Side-chain changes in a nanobody designed against ribosomal protein uL30

The target is the bacterial large ribosomal subunit protein uL30.

Target sequence: MNGHLVKEAKAPLYKVKHAKGDKPYQLSDKKIKVTLVKSTIGCLKVQQRTVEALGLKKIRSFKILNDNDAVRGMIFRVKHLVTVEELK

Starting nanobody, numbered sequentially: QVQLVESGGGLVQAGDSLRLSCAASGRTSEIEIMGWFRQAPGKERERVASITSDSGRTDYADSVKGRFTISRDNAKRTLYLQMNTLKPEDTAVYYCAASAGPLTQYWGQGTQVTVSS

In silico complex, binder last:
Amino acid sequence: MNGHLVKEAKAPLYKVKHAKGDKPYQLSDKKIKVTLVKSTIGCLKVQQRTVEALGLKKIRSFKILNDNDAVRGMIFRVKHLVTVEELK
Amino acid sequence: QVQLVESGGGLVQAGDSLRLSCAASGRTSEIEIMGWFRQAPGKERERVASITSDSGRTDYADSVKGRFTISRDNAKRTLYLQMNTLKPEDTAVYYCAASAGPLTQYWGQGTQVTVSS
């Protein structure tokens, strides 16, 4: 079979590890694309607020954000609702 | 919103010192951390140094520790990078950056530093 068809282009959500003593919003020169793929209906209020803070308003909308530890922490809190793609 | 303007770059010889400045204007009271990045020809941009707004914490890349010193003058809203014992490998465009929070980061246009042997 064609292995190319088994690999999707979208990156899966992954867990962000914080090193001890690190600041959550260190300066970054990298970007990350976050796409909302599931409804926030029925989610905890804090999860709904996190999606809104990321700037995601409707399913299939996306935002390109700074790839720092604070943003990855926000993404982790809603990892079941979004997909991510690391950019250069 | 914040505007950042770098200055102080130039051509120097190995072993020389150079001080970069980054003037910040606009809503600078919300800035929490500032720093310097650099990008050499054909290389990825890398973080050089950072400093918190209260100057309580500084961080340096291993390649510049002991040679570079980051500081700021809050009254003038200016960030400095003192670069001592410059080497040809320090040749790069140096960029000032500032963050007012996890989603808000600003960049300057960059200043060229060239270190000849």

All structures are models, and their effects on binding are computed rather than measured.

The first mutant is G35S/T52I/L103V. In the starting nanobody, Gly35 and Thr52 lie just within reach of target Leu27 and Lys23, respectively, and Leu103 rests against target Leu65. The combination is expected to reduce affinity. No reliable binding mode emerges, so the responsible change cannot be identified.

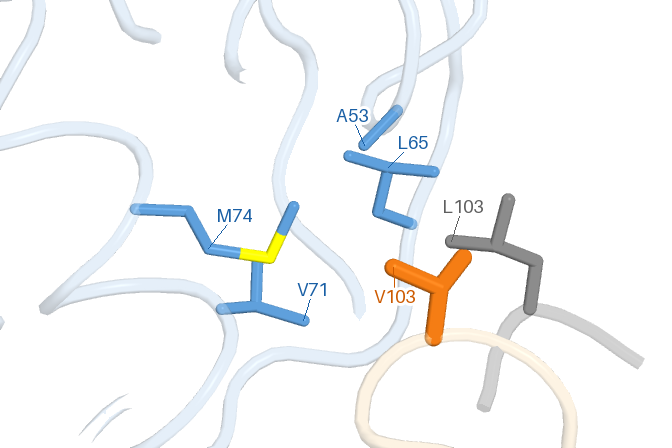
L103V near target Ala53, Leu65, Val71 and Met74, with the old side chain gray, the new one orange and target residues blue. In every panel, a dashed line is a polar contact in that particular model; only those that persist from model to model count as bonds in the text.

E32I/T52W/R57Y, also made from the start, replaces Glu32, which hydrogen-bonds to target Tyr25, together with Thr52 and Arg57, both near target Lys23. These changes are expected to enhance affinity and are carried forward. The nanobody shifts: Ile32 only grazes target Tyr25, while Trp52 meets target Gln26 and Tyr57 target Ala11. Nanobody Arg47 and Ser50 also engage Gln26, and Ser99 hydrogen-bonds to Tyr25. Removing the repulsion between arginine and lysine may contribute, as may the added aromatic surface.

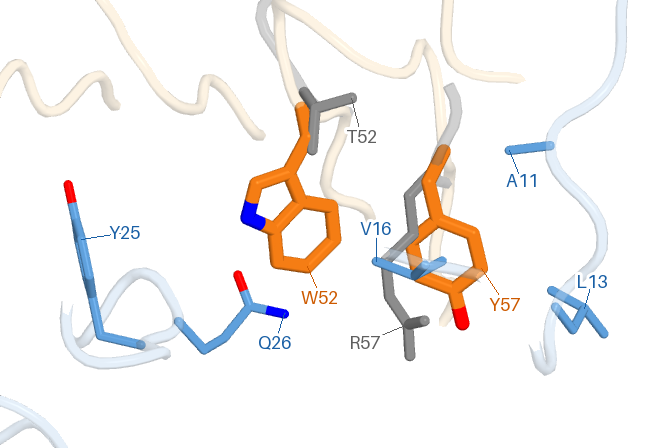
R57Y and T52W near target Ala11, Tyr25 and Gln26.

In I33L/A98Y/L103R, the original Ile33 lies along target Tyr25, Gln26 and Leu27, Ala98 skims Leu27, and the Leu103 backbone hydrogen-bonds to target Asn66. A large reduction in affinity is expected. The complex is not modelled with confidence, but a charged arginine beside nonpolar target residues is one plausible cause.

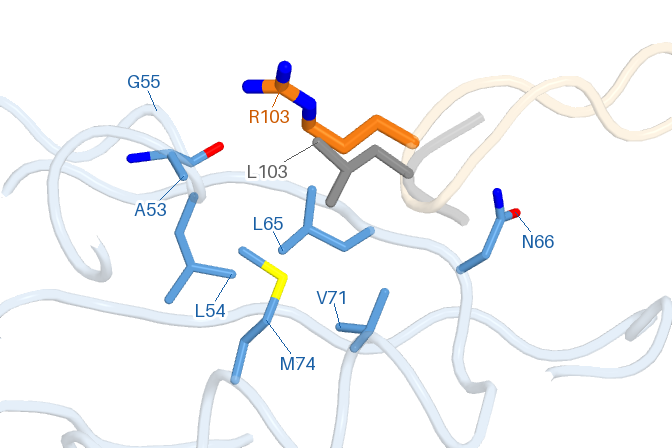
L103R near target Leu65, Asn66, Val71 and Met74.

G35N adds a side chain in CDR1, where glycine makes marginal contact with target Leu27. This single change is expected to reduce affinity sharply. No dependable pose is found, and the position may lack room for a polar amide.

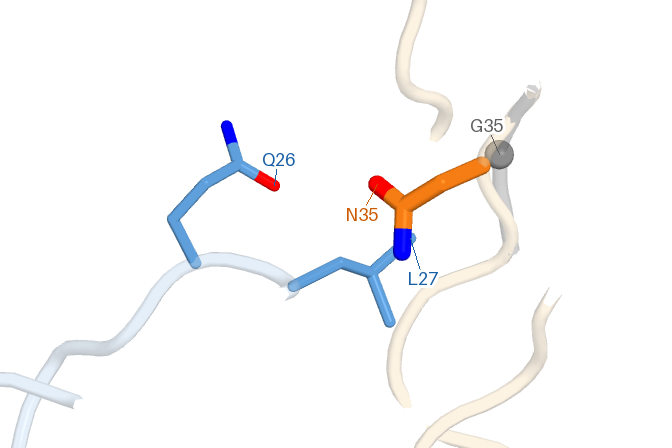
G35N near target Gln26 and Leu27.

I32Q/L103F alters Ile32, loosely touching target Tyr25, and Leu103, whose backbone bonds to target Asn66. Enhanced affinity is expected, making this the best design so far. In a shifted pose, Gln32 restores a hydrogen bond to Tyr25, and Phe103 covers target Leu65, Val71 and Met74. Both changes may help, one pairing polar groups and the other burying a hydrophobic patch.

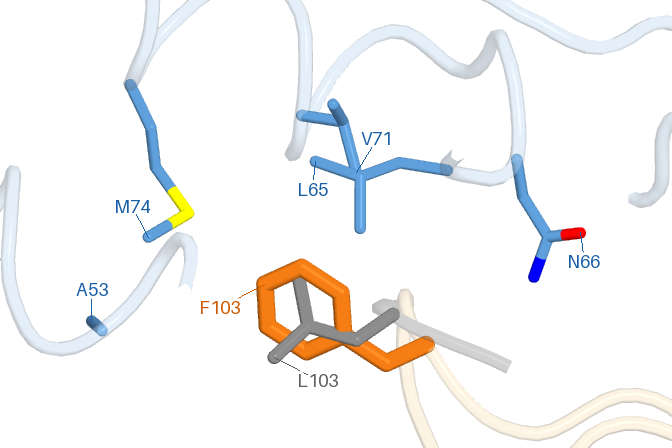
L103F near target Leu65, Val71 and Met74.

S50Y/S99N/F103E replaces that phenylalanine and the serines that hydrogen-bond to target Gln26 (Ser50) and Tyr25 (Ser99). Affinity is expected to fall steeply. The new contacts cannot be assigned reliably, although a carboxylate would be a poor match for the patch that Phe103 covers.

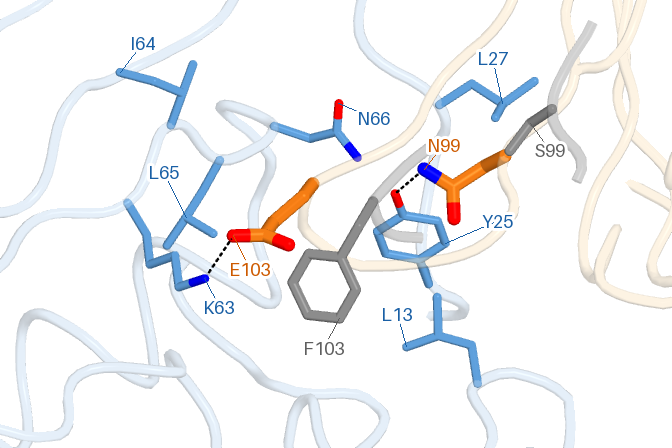
F103E and S99N near target Tyr25, Leu27, Leu65 and Asn66.

G35A/F103Y/Q105N again alters Gly35, beside target Leu27, and Phe103, on the hydrophobic patch, along with Gln105, which touches Leu27 and bonds to the target Ser28 backbone. The mutant is expected to reduce affinity greatly. Ala35 still only brushes Leu27. Tyr103 hydrogen-bonds to the target Ala53 backbone but leaves Met74, while Asn105 trades Leu27 for a hydrogen bond to target Asn66. Nanobody Ser99 reaches Leu27, and Phe37 loses Ser28. The new hydrogen bonds may not repay the lost packing, or Ala35 may crowd its surroundings.

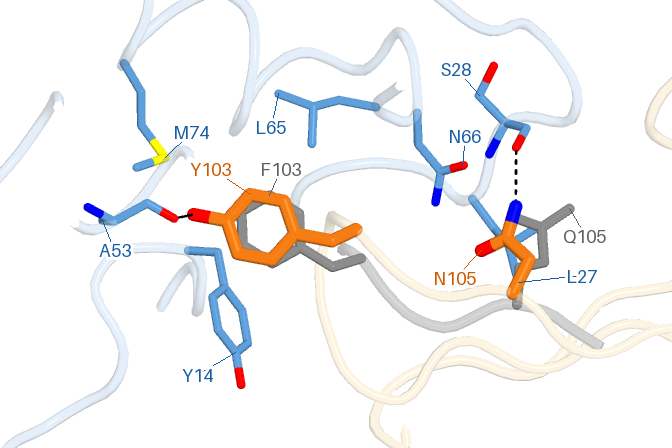
F103Y and Q105N near target Leu27, Ser28, Ala53, Asn66 and Met74.

A97L/F103Q enlarges Ala97, at the edge of target Leu27, and removes the ring from target Leu65, Val71 and Met74. The expected result is much lower affinity. Leu97 presses against Leu27, but Gln103 reaches only target Leu65 and Asn66, and nanobody Ile33 loses target Gln26. Uncovering the hydrophobic patch is a likely cost, perhaps compounded by bulk at position 97.

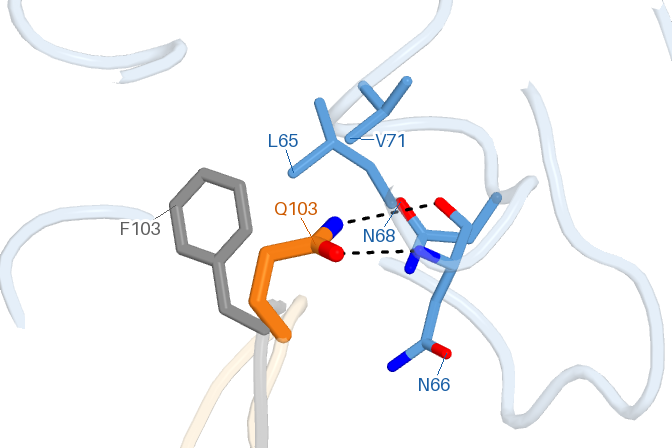
F103Q near target Leu65, Asn66 and Val71.

A100L/F103W enlarges both Ala100, which grazes target Tyr25, and the ring on the patch. This pair is expected to reduce affinity substantially. Leu100 gains nothing, whereas Trp103 keeps the phenylalanine's partners, adds target Leu54 and bonds through its backbone to target Asn66. The contacts do not explain the loss.

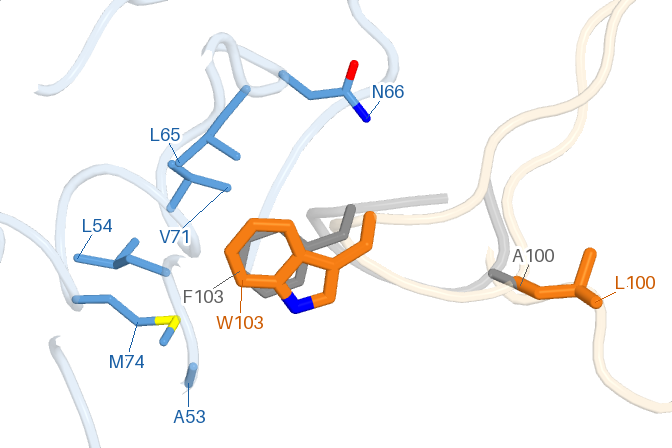
F103W and A100L, shown with target Leu54, Leu65, Val71 and Met74.

S99F substitutes a ring for the CDR3 serine that touches and hydrogen-bonds to target Tyr25. On its own, it is expected to reduce affinity severely. The pose is uncertain, but phenylalanine cannot supply the hydroxyl bond and may be too large here.

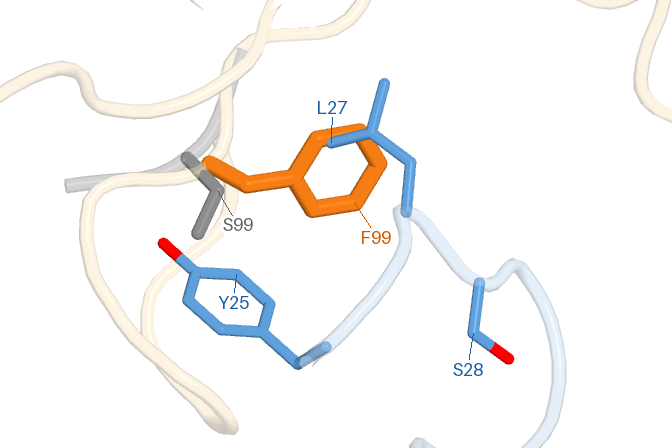
S99F near target Tyr25, Leu27 and Ser28.

S50Y/A97V/G101L changes Ser50, bonded to target Gln26, Ala97, beside target Leu27, and Gly101, whose backbone bonds to target Tyr25. A large drop in affinity is expected. The nanobody moves, bringing Tyr50 onto Tyr25, Leu101 onto Gln26 and Phe103 onto target Ala53, while Val97 adds little. Nanobody Gln32 and Ile33 lose Tyr25, and Arg47 loses Gln26. The added bulk probably disrupts the arrangement around Tyr25.

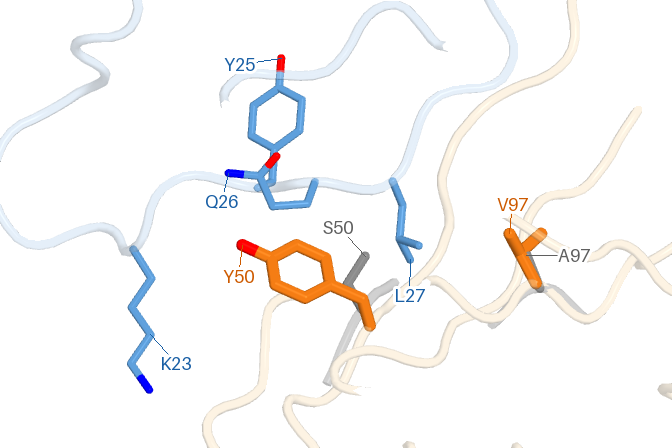
S50Y and A97V near target Tyr25, Gln26 and Leu27.

G35N recurs, now in the design carrying Gln32 and Phe103, where Gly35 remains close to target Leu27. It is again expected to reduce affinity strongly. No credible pose results, consistent with limited space at this position.

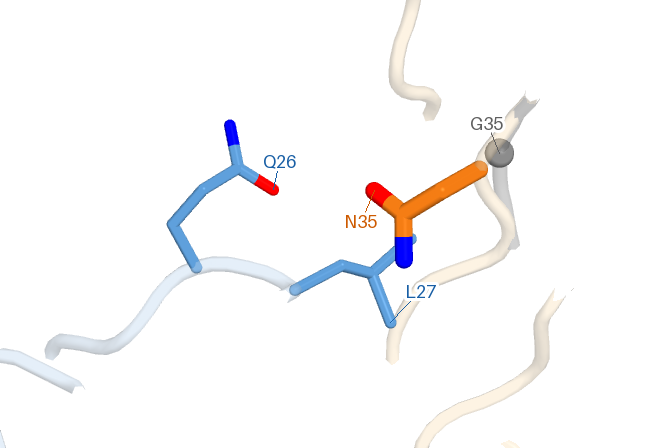
G35N beside target Gln26 and Leu27.

A97Y replaces the methyl group that lightly touches target Leu27 at the base of CDR3. Affinity is expected to be far lower. The model yields no trustworthy interface. Since the leucine and valine mutants fared similarly, albeit with other changes, this site probably needs a small residue.

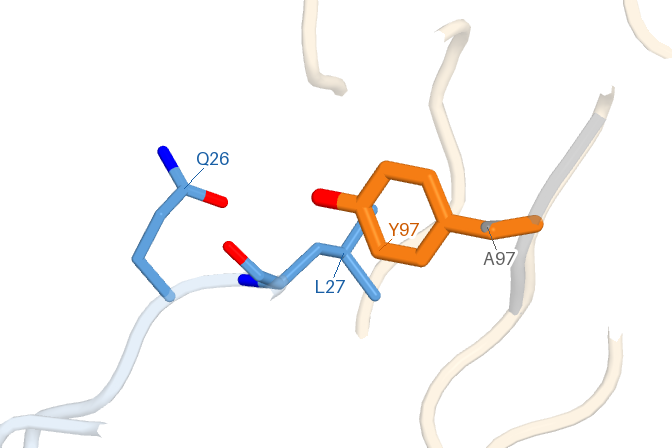
A97Y near target Gln26 and Leu27.

W52Y exchanges the CDR2 tryptophan lying against target Gln26 for a smaller aromatic residue. The change is expected to enhance affinity and joins the best design so far. The pose shifts, and nanobody Arg47 and Ser50 release Gln26. Tyr52 and Gln32 now pack against target Lys23, which forms a salt bridge with nanobody Asp54. The smaller ring may permit this combination of packing and charge pairing.

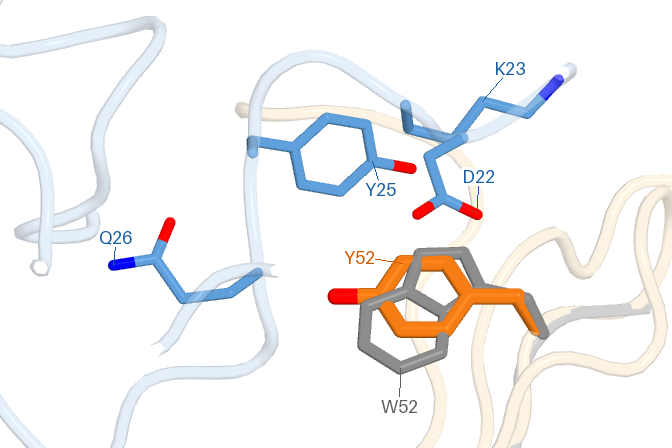
W52Y near target Asp22, Lys23, Tyr25 and Gln26.

I33T/Y57W/G101Y alters Ile33, spanning target Tyr25 to Leu27, Tyr57, now against target Ala19, and Gly101, bonded through its backbone to Tyr25. Together they are expected to reduce affinity greatly. Without a reliable pose, lost hydrophobic contact at position 33 and crowding at 57 or 101 all remain possible causes.

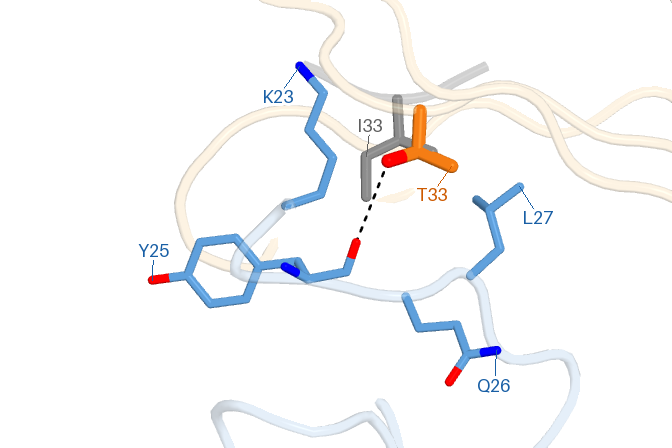
I33T near target Lys23, Tyr25, Gln26 and Leu27.

M34L changes a CDR1 methionine that scarcely reaches target Leu27. Affinity is expected to stay about the same, and methionine is retained. Leu34 is equally peripheral, and nanobody Ser99 gains some packing against target Tyr25. A conservative substitution probably matters little with so little direct contact.

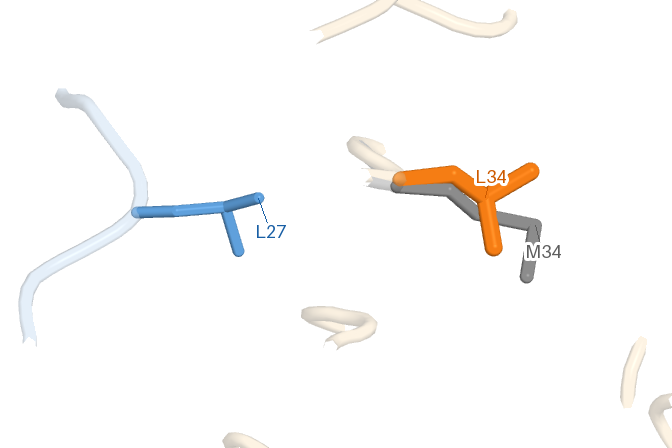
M34L near target Leu27.

T104D introduces a negative charge where threonine makes glancing contact with target Asn66. The expected effect is reduced affinity. Asp104 makes the same faint contact, so the cause is unclear, though an unpaired charge near the interface could be costly.

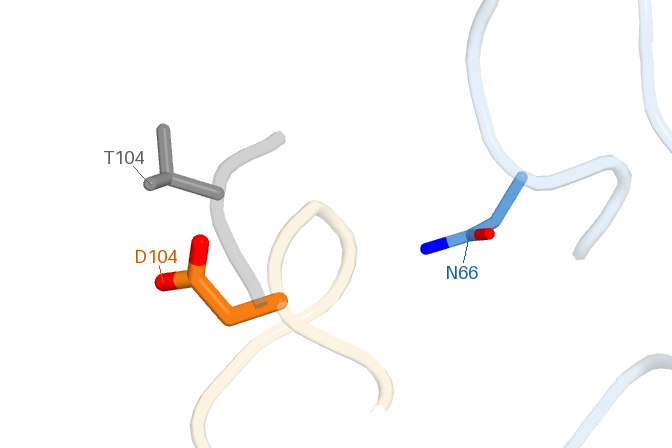
T104D near target Asn66.

G35S/D59G/G101N changes Gly35, next to target Leu27, Asp59, which has no consistent target partner, and Gly101, whose backbone bonds to target Tyr25. Affinity is expected to decline sharply. No convincing pose is obtained. Every mutant replacing either glycine has lost ground, suggesting a need for space or backbone flexibility, although Gly101 is never changed alone.

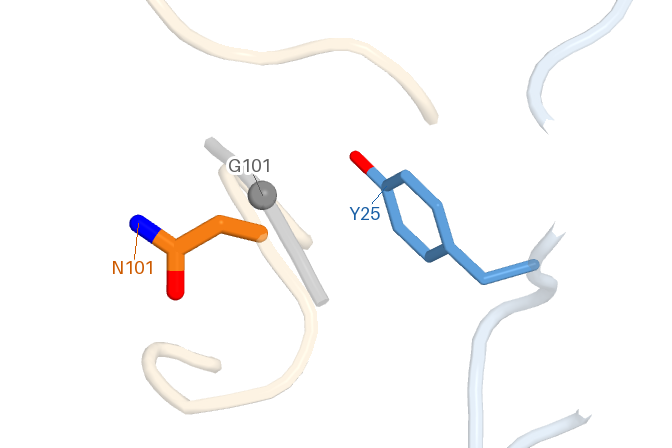
G101N near target Tyr25.

The best design overall carries E32Q/T52Y/R57Y/L103F relative to the start. It is expected to enhance affinity greatly, and its interface is modelled with moderate confidence.

Final nanobody: QVQLVESGGGLVQAGDSLRLSCAASGRTSEIQIMGWFRQAPGKERERVASIYSDSGYTDYADSVKGRFTISRDNAKRTLYLQMNTLKPEDTAVYYCAASAGPFTQYWGQGTQVTVSS

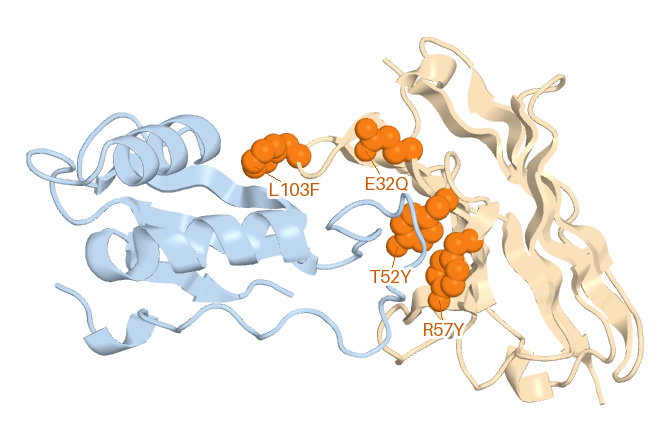
The final complex, with the target pale blue, the nanobody pale orange and side chains that differ from the start as orange spheres.

The predictions favor a nanobody that closely follows the target loop from Asp22 to Asp29. Target Tyr25 takes hydrogen bonds from nanobody Gln32, Ser99 and the Gly101 backbone, while Ile33, Phe37, Ala97 and Gln105 surround target Leu27. Framework Arg45 and Trp107 rest against target Asp29. In CDR2, the favored arrangement has Tyr52 and acidic Asp54 at target Lys23, Ser55 bonded to target Asp22, and an uncharged tyrosine in place of Arg57.

In CDR3, Pro102 sits against target Tyr25 and Ala70, with backbone bonds to target Asn66 and Asn68. The neighboring patch of target Leu65, Val71 and Met74 appears best served by a nonpolar ring, Phe103, although that position is only ever changed alongside others. The predictions argue against polar or charged residues there, larger side chains at nanobody Gly35, Ala97, Ser99 and probably Gly101, and aspartate at position 104.